A protein surface rich in amides and carboxylates is difficult to bind, because water already satisfies these groups and a binder must replace the hydrogen bonds it displaces. The target here, a DUF3303 domain-containing protein from Pseudomonadota, presented such a site: mostly helical, lined with asparagine, glutamine and glutamate, and short of hydrophobic side chains.

Target sequence: MYFFAEHRHTGATCFSKDESKTVLFDNLITEANEHGVKIHQFLKCAPEHRFFFVLEAEDYQAIHNFFQQVFTLGDIEIVPAISAL

Starting antibody Fv: VH: EVQLQESGPSLVKPSQTLSLTCSVTGDTDTRHLSSWIRKFPGNKLEYMGYISNRGTTYYHPSLKSRISITRDTSKNQYYLQLNSVTTEDTATYYCARRMLAYWGQGTSVTVSS VL: DIVLTQSPATLSVTPGDSVSLSCRASQSIRTLLHWYQQKSHESPRLLIKYASERVSGIPSRFSGSGSGTDFTLSINSVETEDFGMYFCQQDYLYPKTFGGGTKLEIK

Co-folded model of the target and the binder:
């Protein structure tokens, strides 16, 4: 199944200078396969404090497990999708 | 079926380099992390580090200055090198993959004069 | 580093008893906690992942629960093959860390 996800935080809650938090998003890239998640795209829109993901996994549980390290760093919206291509 | 096998010396002298090989068979998904773990006398486990499918590495901070994890994808092998060993490096060494779901049988290494 | 504290260190039981093993984390790790069994002269065997998800092929007498900092592995009606060491492992932050283990032994 495909999932589109968006992480959002604000200028007031931005953690770009906090390595203990930024490393958690770097770990998502390295650890995706360990959680059964394939990252098709990971795009950062830094001026808007938004990160975008196109993900593939067997189910929502895999996506939930994948994002657990970063749940407290901002809001995450997750939308199940079907590939048109 | 995924199988892992450690190989290398069982006895290493202090100040020498410990070199171990993990041979992987039956794992068709090459995207998983390749990890090394050791178990000290007294049943204490330590996660030593990994190498990723892209060749990036992570090392435990206490080992960072003397550990190296490398791989040879053509042979389906990955390697541990631990420099300047002491008696405190005496342990059983394991290789593991897929969120540590698959472990080798372990190889006992003694560091002694 | 995230410290995992397992208790009790040793648990002596007779086959047929039901037991609970505790793992406590020094900070919240949400549900990123895994349980392993290691019998004498064997490698660790993954039993439970993500605190409560039993791995395929693991007997249903094994179950896991908890989130945040407090986690429990339960064995309903211990069998003779269940004796050995049990370790929890956190997958939340590097370095990944293990608990000190609980030895399950025959009384």
């Amino acid at each position: 199944m495909y999932f589109f996800a968006e992480h959002r935080h604000t200028g007031a809650t931005c953690f770009s200078k906090d390595e203990s938090k930024t490393v958690l998003f770097d770990n998502l890239i390295t650890e995706a396969n360990e959680h059964g998640v394939k990252i098709h795209q990971f795009l950062k829109c830094a001026p808007e404090h938004r990160f975008f993901f196109v993900l593939e996994a067997e189910d929502y549980q895999a996506i939930h497990n994948f994002f657990q390290q970063v749940f407290t760093l901002g809001d995450i919206e997750i939308v199940p999708a079907i590939s048109a291509l | 079926e995924v199988q892992l096998q450690e190989s290398g010396p069982s006895l290493v002298k202090p100040s020498q380099t410990l070199s171990l090989t993990c041979s992987v068979t039956g794992d068709t998904d090459t995207r998983h992390l390749s990890s090394w773990i050791r178990k000290f006398p007294g049943n204490k486990l330590e996660y030593m580090g990994y190498i990723s499918n892209r060749g990036t590495t992570y090392y435990h901070p206490s080992l960072k200055s003397r550990i190296s994890i490398t791989r040879d994808t053509s042979k389906n092998q990955y390697y541990l090198q631990l420099n300047s060993v002491t008696t405190e490096d005496t342990a059983t060494y394991y290789c593991a993959r897929r969120m540590l779901a698959y472990w080798g049988q372990g190889t006992s290494v003694t560091v002694s004069s | 580093d995230i410290v995992l504290t397992q208790s009790p260190a040793t648990l002596s039981v007779t086959p047929g008893d039901s037991v609970s093993l505790s793992c406590r984390a020094s900070q919240s790790i949400r549900t990123l906690l895994h349980w392993y069994q290691q019998k004498s002269h064997e490698s660790p065997r993954l039993l439970i992942k993500y605190a409560s998800e039993r791995v395929s092929g693991i007997p249903s007498r094994f179950s896991g629960s908890g989130s945040g900092t407090d986690f429990t592995l339960s064995i309903n009606s211990v069998e003779t093959e269940d004796f050995g060491m049990y370790f929890c492992q956190q997958d939340y932050l590097y370095p990944k860390t293990f608990g000190g283990g609980t030895k399950l032994e025959i009384k």

Residues are numbered sequentially along each chain. The prefixes H: and L: mark the binder's heavy and light chains, and unprefixed residues belong to the target. All structures and effects on binding described here were predicted by computation, and none was measured in a laboratory.

The first trial put leucine in place of H:Arg31 and arginine in place of both L:Tyr92 and L:Tyr94. H:Arg31 had touched Asn33, near the like charge of Lys38, while L:Tyr92 lay against Gln69 and L:Tyr94 against Asn27 and Glu31, hydrogen-bonding to the latter. The predicted change in binding was a large decrease. The variant could not be placed reliably on the target, so any relief of charge repulsion was perhaps outweighed by the loss of the aromatic rings.

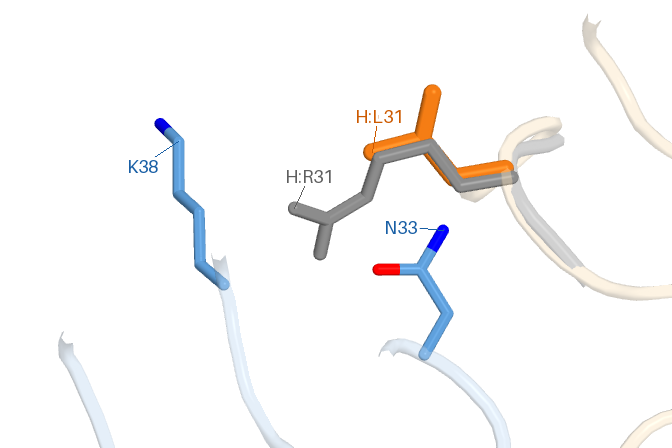
Leucine in place of H:Arg31 is shown near Asn33 and Lys38, with the old side chain gray, the new one orange and target residues blue. Here and below, any dashes link polar atoms that lie close in one sampled model; the text goes by what most predictions agree on, which may be fewer bonds.

The second trial placed phenylalanine at L:Tyr50 and aspartate at L:Tyr94, the partner of Glu31. L:Tyr50 had hydrogen-bonded to His35 and rested against it and Asn65. The pair was a large loss for predicted binding. No dependable complex emerged, but phenylalanine lacks the bonding hydroxyl, and aspartate might repel Glu31.

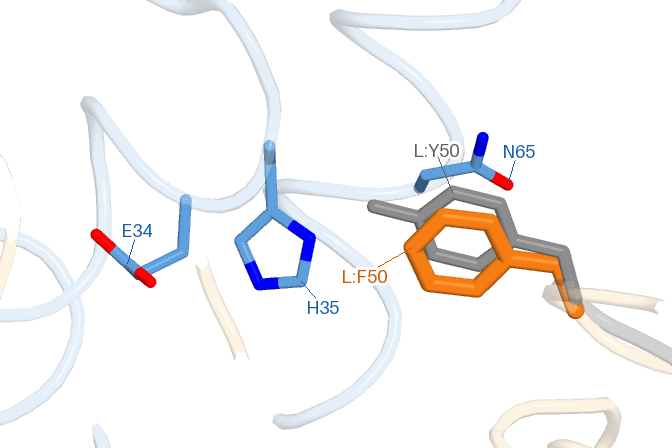
Phenylalanine in place of L:Tyr50 is overlaid on the earlier pose beside Glu34, His35 and Asn65.

Next came tyrosine in place of both H:His32 and H:Ser52, with arginine in place of L:Lys96. The histidine had touched Asn33 and hydrogen-bonded to Glu34, the serine had no consistent contact, and the lysine formed a salt bridge with Glu31. This variant was predicted to be a much weaker binder than the starting design. Its position on the target was uncertain, leaving no contacts to explain the result.

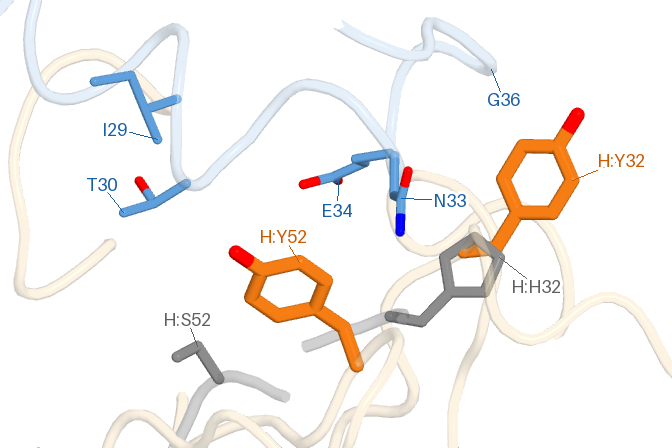
Tyrosines in place of H:His32 and H:Ser52 are shown with Ile29, Thr30, Asn33 and Glu34.

The fourth trial again put tyrosine in place of H:His32 and arginine in place of L:Lys96, now with glycine in place of L:Arg30, which had lain against Gln68 and Phe71. Introducing these substitutions increased the predicted affinity, and the variant became the best design so far. H:Tyr32 rested on Asn33 and Glu34, L:Arg96 kept the salt bridge, and L:Gly30 only grazed Gln68. The contacts did not explain the gain, although glycine may have let its loop settle more comfortably.

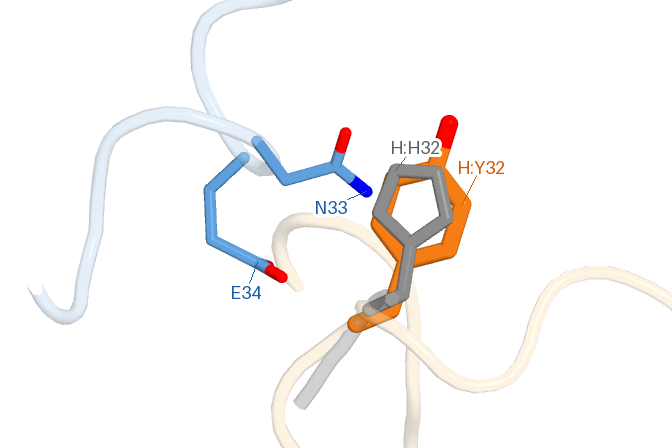
Tyrosine in place of H:His32 is shown with Asn33 and Glu34.

That design then received tyrosine in place of H:Ser52, serine in place of L:Asp91 and phenylalanine in place of L:Tyr92. The old residues had, respectively, brushed Thr30, brushed His35 and leaned on Gln69. Predicted binding went up, and all three substitutions were carried forward. H:Tyr52 hydrogen-bonded to the Ile29 backbone and took over packing against Thr30 from H:Tyr50. L:Phe92 stayed on Gln69, and L:Ser91 made no lasting contact. The longer reach of H:Tyr52, or the removal of a carboxylate near an acidic site, may have helped. The same tyrosine had appeared in the third trial, however, so it did not guarantee a gain.

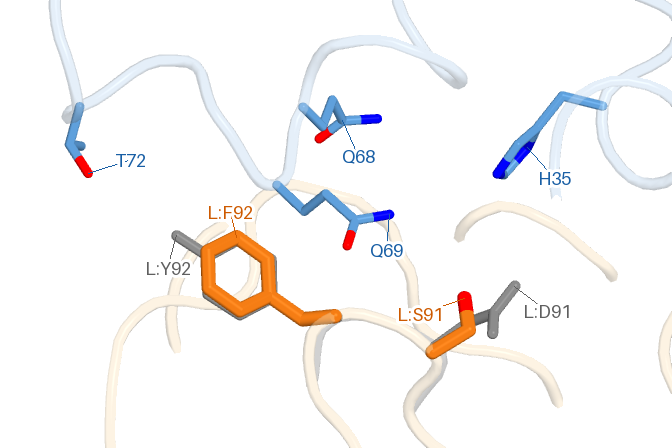
Phenylalanine in place of L:Tyr92 and serine in place of L:Asp91 appear with His35, Gln68, Gln69 and Thr72.

The sixth trial restored histidine in place of H:Tyr32, which touched Asn33, and put arginine in place of L:Tyr94, which touched Asn27 and Glu31. The computed change in binding was a steep decrease. Yet H:His32 still met Asn33, and L:Arg94 formed hydrogen bonds to Asn27 and Thr30 and a salt bridge with Glu31. These bonds may not have repaid the cost of desolvating and immobilizing a flexible, charged side chain, though the histidine could also have contributed.

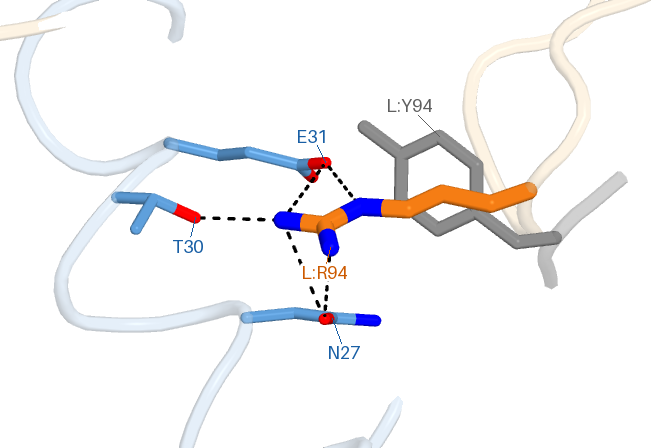
Arginine in place of L:Tyr94 is shown with Asn27, Thr30 and Glu31.

The seventh trial combined phenylalanine in place of H:Leu33, serine in place of H:Tyr52 and arginine in place of H:Met99. The leucine and methionine had bonded to Glu34 through their backbones, and the tyrosine had met Ile29 and Thr30. The combination was a heavy loss for modelled binding. No reliable pose was found, possibly because larger side chains crowded Glu34.

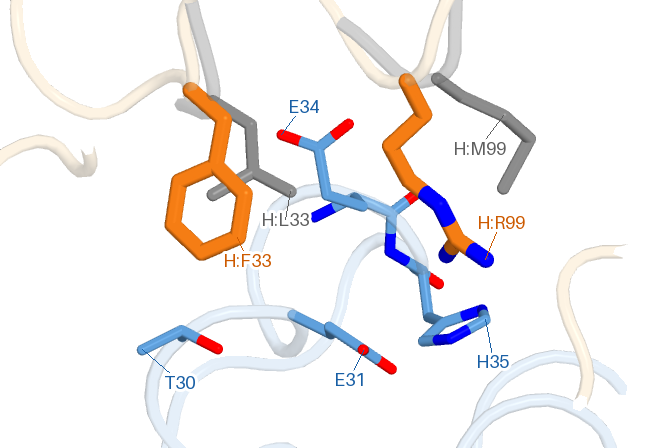
Arginine in place of H:Met99 and phenylalanine in place of H:Leu33 are overlaid on the earlier pose near Thr30, Glu31, Glu34 and His35.

Isoleucine in place of H:Leu33 and proline in place of L:Arg96 next altered the partners of Glu34 and Glu31. The variant was predicted to bind far more weakly than the best design so far and had no well-defined pose. Proline cannot form a salt bridge, and the β-branch of isoleucine may have disturbed the backbone bond to Glu34.

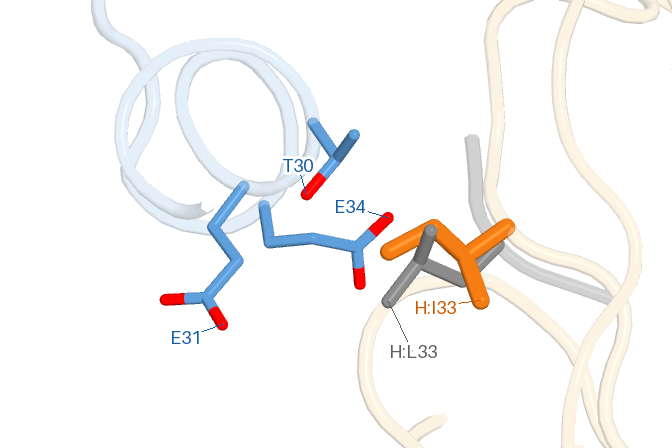
Isoleucine in place of H:Leu33 is overlaid on the earlier pose near Thr30, Glu31 and Glu34.

The ninth trial repeated phenylalanine in place of H:Leu33, beside Glu34, and serine in place of H:Tyr52, beside Ile29 and Thr30, leaving H:Met99 alone. Introducing the pair greatly decreased the expected affinity, again with no trustworthy pose. The arginine of the seventh trial was therefore not needed for a loss, although these two substitutions remained unseparated.

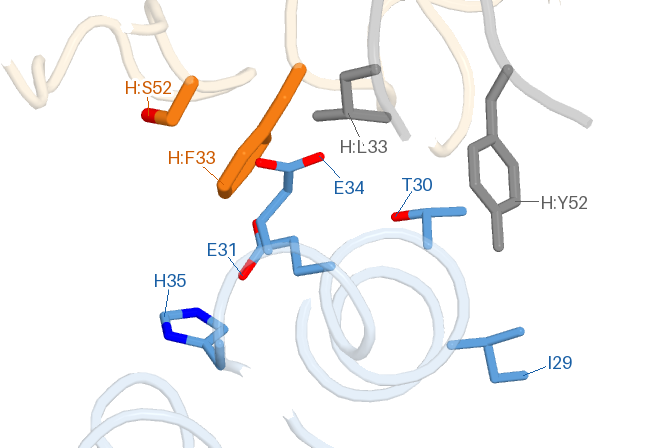
Phenylalanine in place of H:Leu33 and serine in place of H:Tyr52 appear with Ile29, Thr30 and Glu34.

The tenth trial put glutamate in place of H:Gly55 and serine in place of L:Glu53, neither of which had touched the target consistently. Predicted binding rose, making this the best design so far. The new residues made no stable contact either, so the interface offered no explanation. An indirect effect on loop shape or charge distribution was possible.

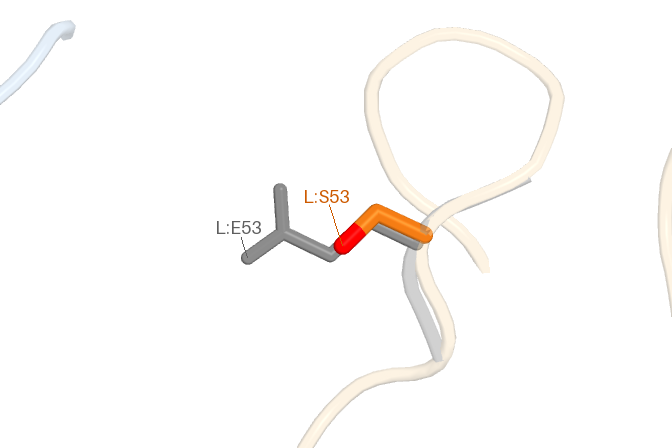
Serine in place of L:Glu53 is shown, with no target residue near enough to draw.

To this design were added lysine in place of H:Arg31, alanine in place of L:Leu32 and arginine in place of L:Phe92, whose partners had been Asn33, Gln68 and Gln69, respectively. The predicted effect on binding was a large decrease. H:Lys31 kept the backbone bond to Asn33, and L:Ala32 made one to Gln68. L:Arg92 lay against Gln69 and hydrogen-bonded to its backbone and to Thr72. Polar bonds seemed a poor exchange for the nonpolar surfaces of leucine and phenylalanine.

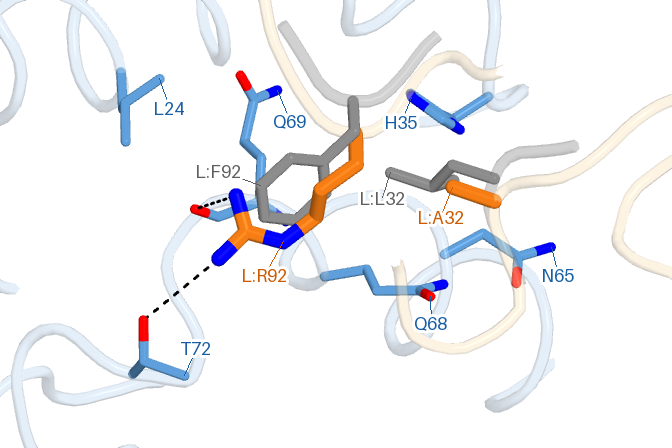
Arginine in place of L:Phe92 and alanine in place of L:Leu32 appear with Gln68, Gln69 and Thr72.

The twelfth trial used leucine in place of H:Tyr32, isoleucine in place of H:Leu33 and threonine in place of L:Tyr50. Between them, the old residues had contacted Asn33, Glu34, His35 and Asn65. The set was a major loss for computed binding. H:Leu32 still met Asn33, but H:Ile33 touched Glu34 without the backbone bond, L:Thr50 lost His35 and scarcely reached Asn65, and L:Tyr94 let go of Glu31. The damage was probably spread across the interface.

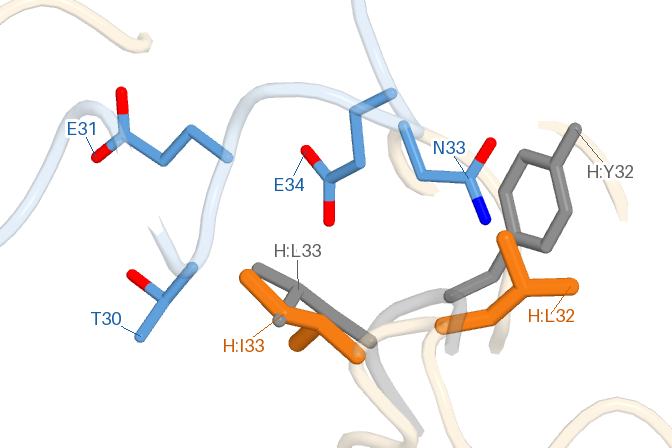
Isoleucine in place of H:Leu33 and leucine in place of H:Tyr32 appear with Thr30, Glu31, Asn33 and Glu34.

Serine was then tried in place of H:Leu33, which rested on Glu34, with isoleucine in place of L:Leu93, which grazed Leu24. The variant was modelled as a much weaker binder. H:Ser33 bonded to Glu34 through both backbone and side chain but lacked leucine's packing. L:Ile93 still only grazed Leu24, and L:Tyr94 again lost Glu31. Leucine's shape may have helped hold the neighboring contacts in register.

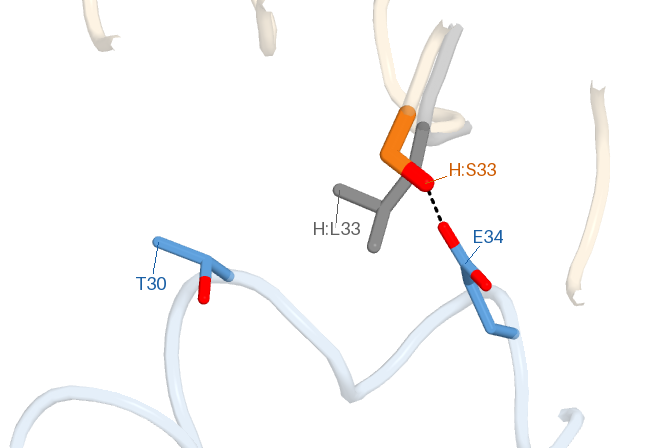
Serine in place of H:Leu33 is shown with Thr30 and Glu34.

The fourteenth trial put aspartate in place of H:Tyr32 and proline in place of both H:Leu33 and L:Leu32, the partners of Asn33, Glu34 and Gln68. Introducing them sharply lowered the predicted affinity and left the pose unresolved. Proline has no backbone hydrogen to donate to Glu34, and the nearby aspartate may have added repulsion.

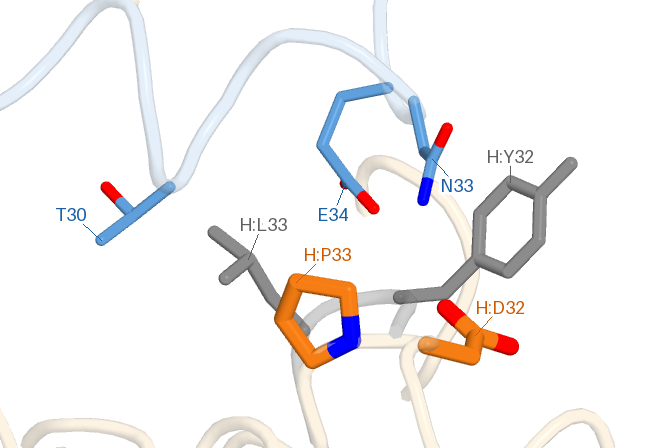
Proline in place of H:Leu33 and aspartate in place of H:Tyr32 are overlaid on the earlier pose near Thr30, Asn33 and Glu34.

Proline in place of H:Tyr32, which lay on Asn33, was next paired with arginine in place of H:Tyr50, which hydrogen-bonded to Thr30. Expected binding went down steeply. H:Arg50 bonded to Asn27 instead, H:Pro32 had no persistent contact, and H:Arg31 and H:Leu33 lost their backbone bonds to the target. Losses on both sides of the proline suggested that it had distorted the loop.

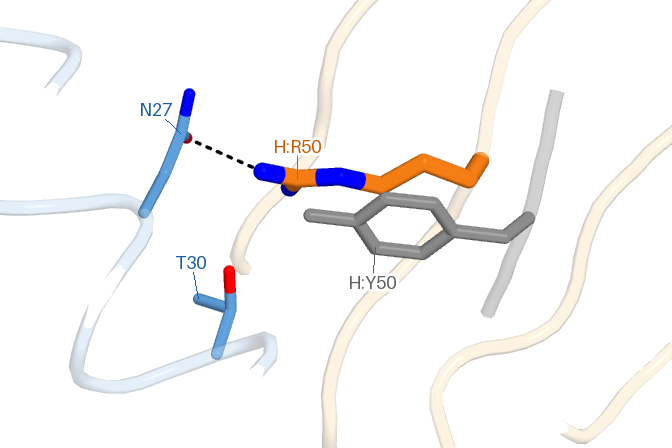
Arginine in place of H:Tyr50 is shown with Asn27 and Thr30.

The sixteenth trial put serine in place of L:Phe92, which covered Gln69, and threonine in place of L:Arg96, which paired with Glu31. The modelled change in binding was a large decrease. No credible pose was obtained, plausibly because these short, neutral side chains could supply neither the packing nor the salt bridge.

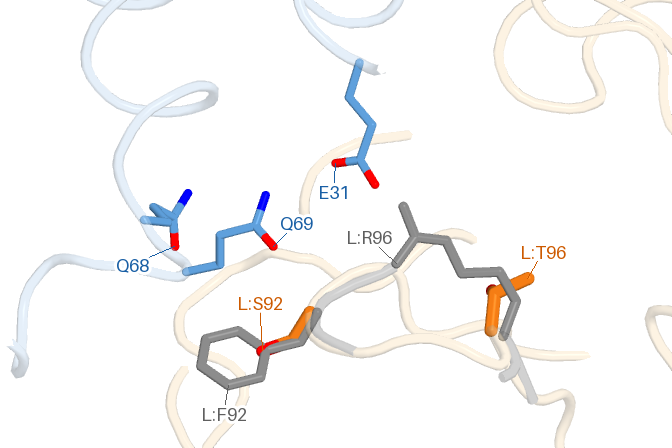
Serine in place of L:Phe92 and threonine in place of L:Arg96 are overlaid on the earlier pose near Glu31, Gln68 and Gln69.

Another trial combined asparagine in place of H:Tyr32, histidine in place of H:Tyr50 and phenylalanine in place of L:Leu32, at the contacts with Asn33, Thr30 and Gln68. This was a severe loss for predicted binding. L:Phe32 spread over His35, Gln68 and Gln69, but H:Asn32 only skimmed Asn33 and Glu34, and H:His50 lost Thr30. Broader light-chain contact apparently could not offset the missing tyrosines, or itself displaced the binder.

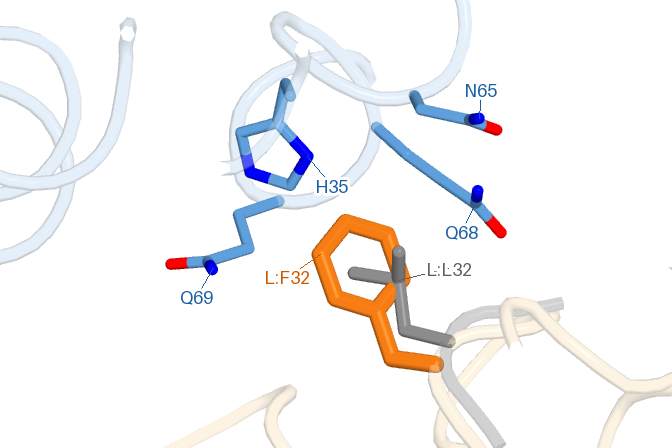
Phenylalanine in place of L:Leu32 is shown with His35, Asn65, Gln68 and Gln69.

The eighteenth trial put alanine in place of L:Thr31, arginine in place of L:Phe92 and tyrosine in place of L:Leu93. The threonine had hydrogen-bonded to Gln68, the phenylalanine covered Gln69, and the leucine brushed Leu24. The variant was predicted to be a far weaker binder than the best design so far. L:Ala31 kept only the backbone bond to Gln68, L:Arg92 touched Gln69 and bonded to its backbone, and L:Tyr93 found no regular partner. Loss of the threonine hydroxyl or the phenyl ring was a likely cause.

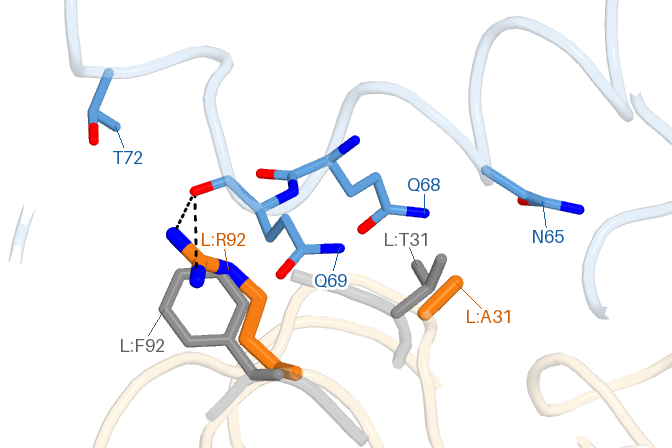
Arginine in place of L:Phe92 and alanine in place of L:Thr31 appear with Asn65, Gln68, Gln69 and Thr72.

The best design overall came from the tenth trial and carried H:Tyr32, H:Tyr52, H:Glu55, L:Gly30, L:Ser53, L:Ser91, L:Phe92 and L:Arg96. It was predicted to bind far better than the starting design, with a confidently modelled interface.

Final design: VH: EVQLQESGPSLVKPSQTLSLTCSVTGDTDTRYLSSWIRKFPGNKLEYMGYIYNRETTYYHPSLKSRISITRDTSKNQYYLQLNSVTTEDTATYYCARRMLAYWGQGTSVTVSS VL: DIVLTQSPATLSVTPGDSVSLSCRASQSIGTLLHWYQQKSHESPRLLIKYASSRVSGIPSRFSGSGSGTDFTLSINSVETEDFGMYFCQQSFLYPRTFGGGTKLEIK

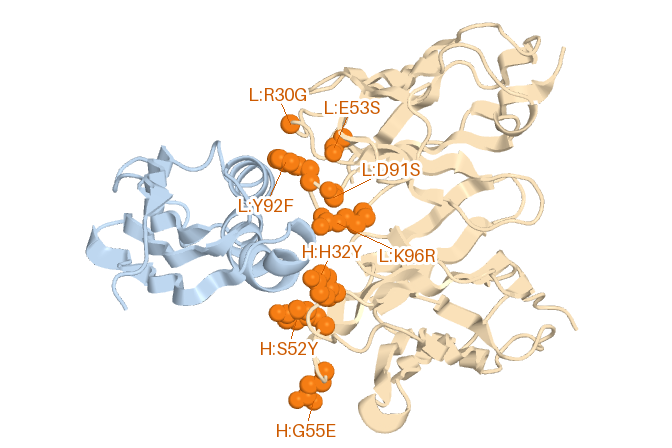
The whole final complex is shown with the target pale blue, the binder pale orange and the side chains that differ from the start as orange spheres.

The predictions favored a binder that satisfied the site's glutamates while keeping packed side chains around them. Glu34 took backbone hydrogen bonds from H:Leu33 and H:Met99, and every variant lacking that leucine fared far worse. Glu31 took a positive charge from L:Arg96 and a hydrogen bond from L:Tyr94. Aromatic rings suited the surrounding surface, with H:Tyr32 on Asn33, H:Tyr50 and H:Tyr52 at Thr30, L:Tyr50 on His35 and Asn65, and L:Phe92 on Gln69. The hydroxyl of L:Thr31 and the nonpolar side chain of L:Leu32 held Gln68.

The predictions disfavored prolines in the contact loops, small residues in place of these rings and leucines, and arginine in place of an interface aromatic, even where it added hydrogen bonds. Because substitutions were always made in groups, these preferences were inferred from recurring patterns and were not established for any single position.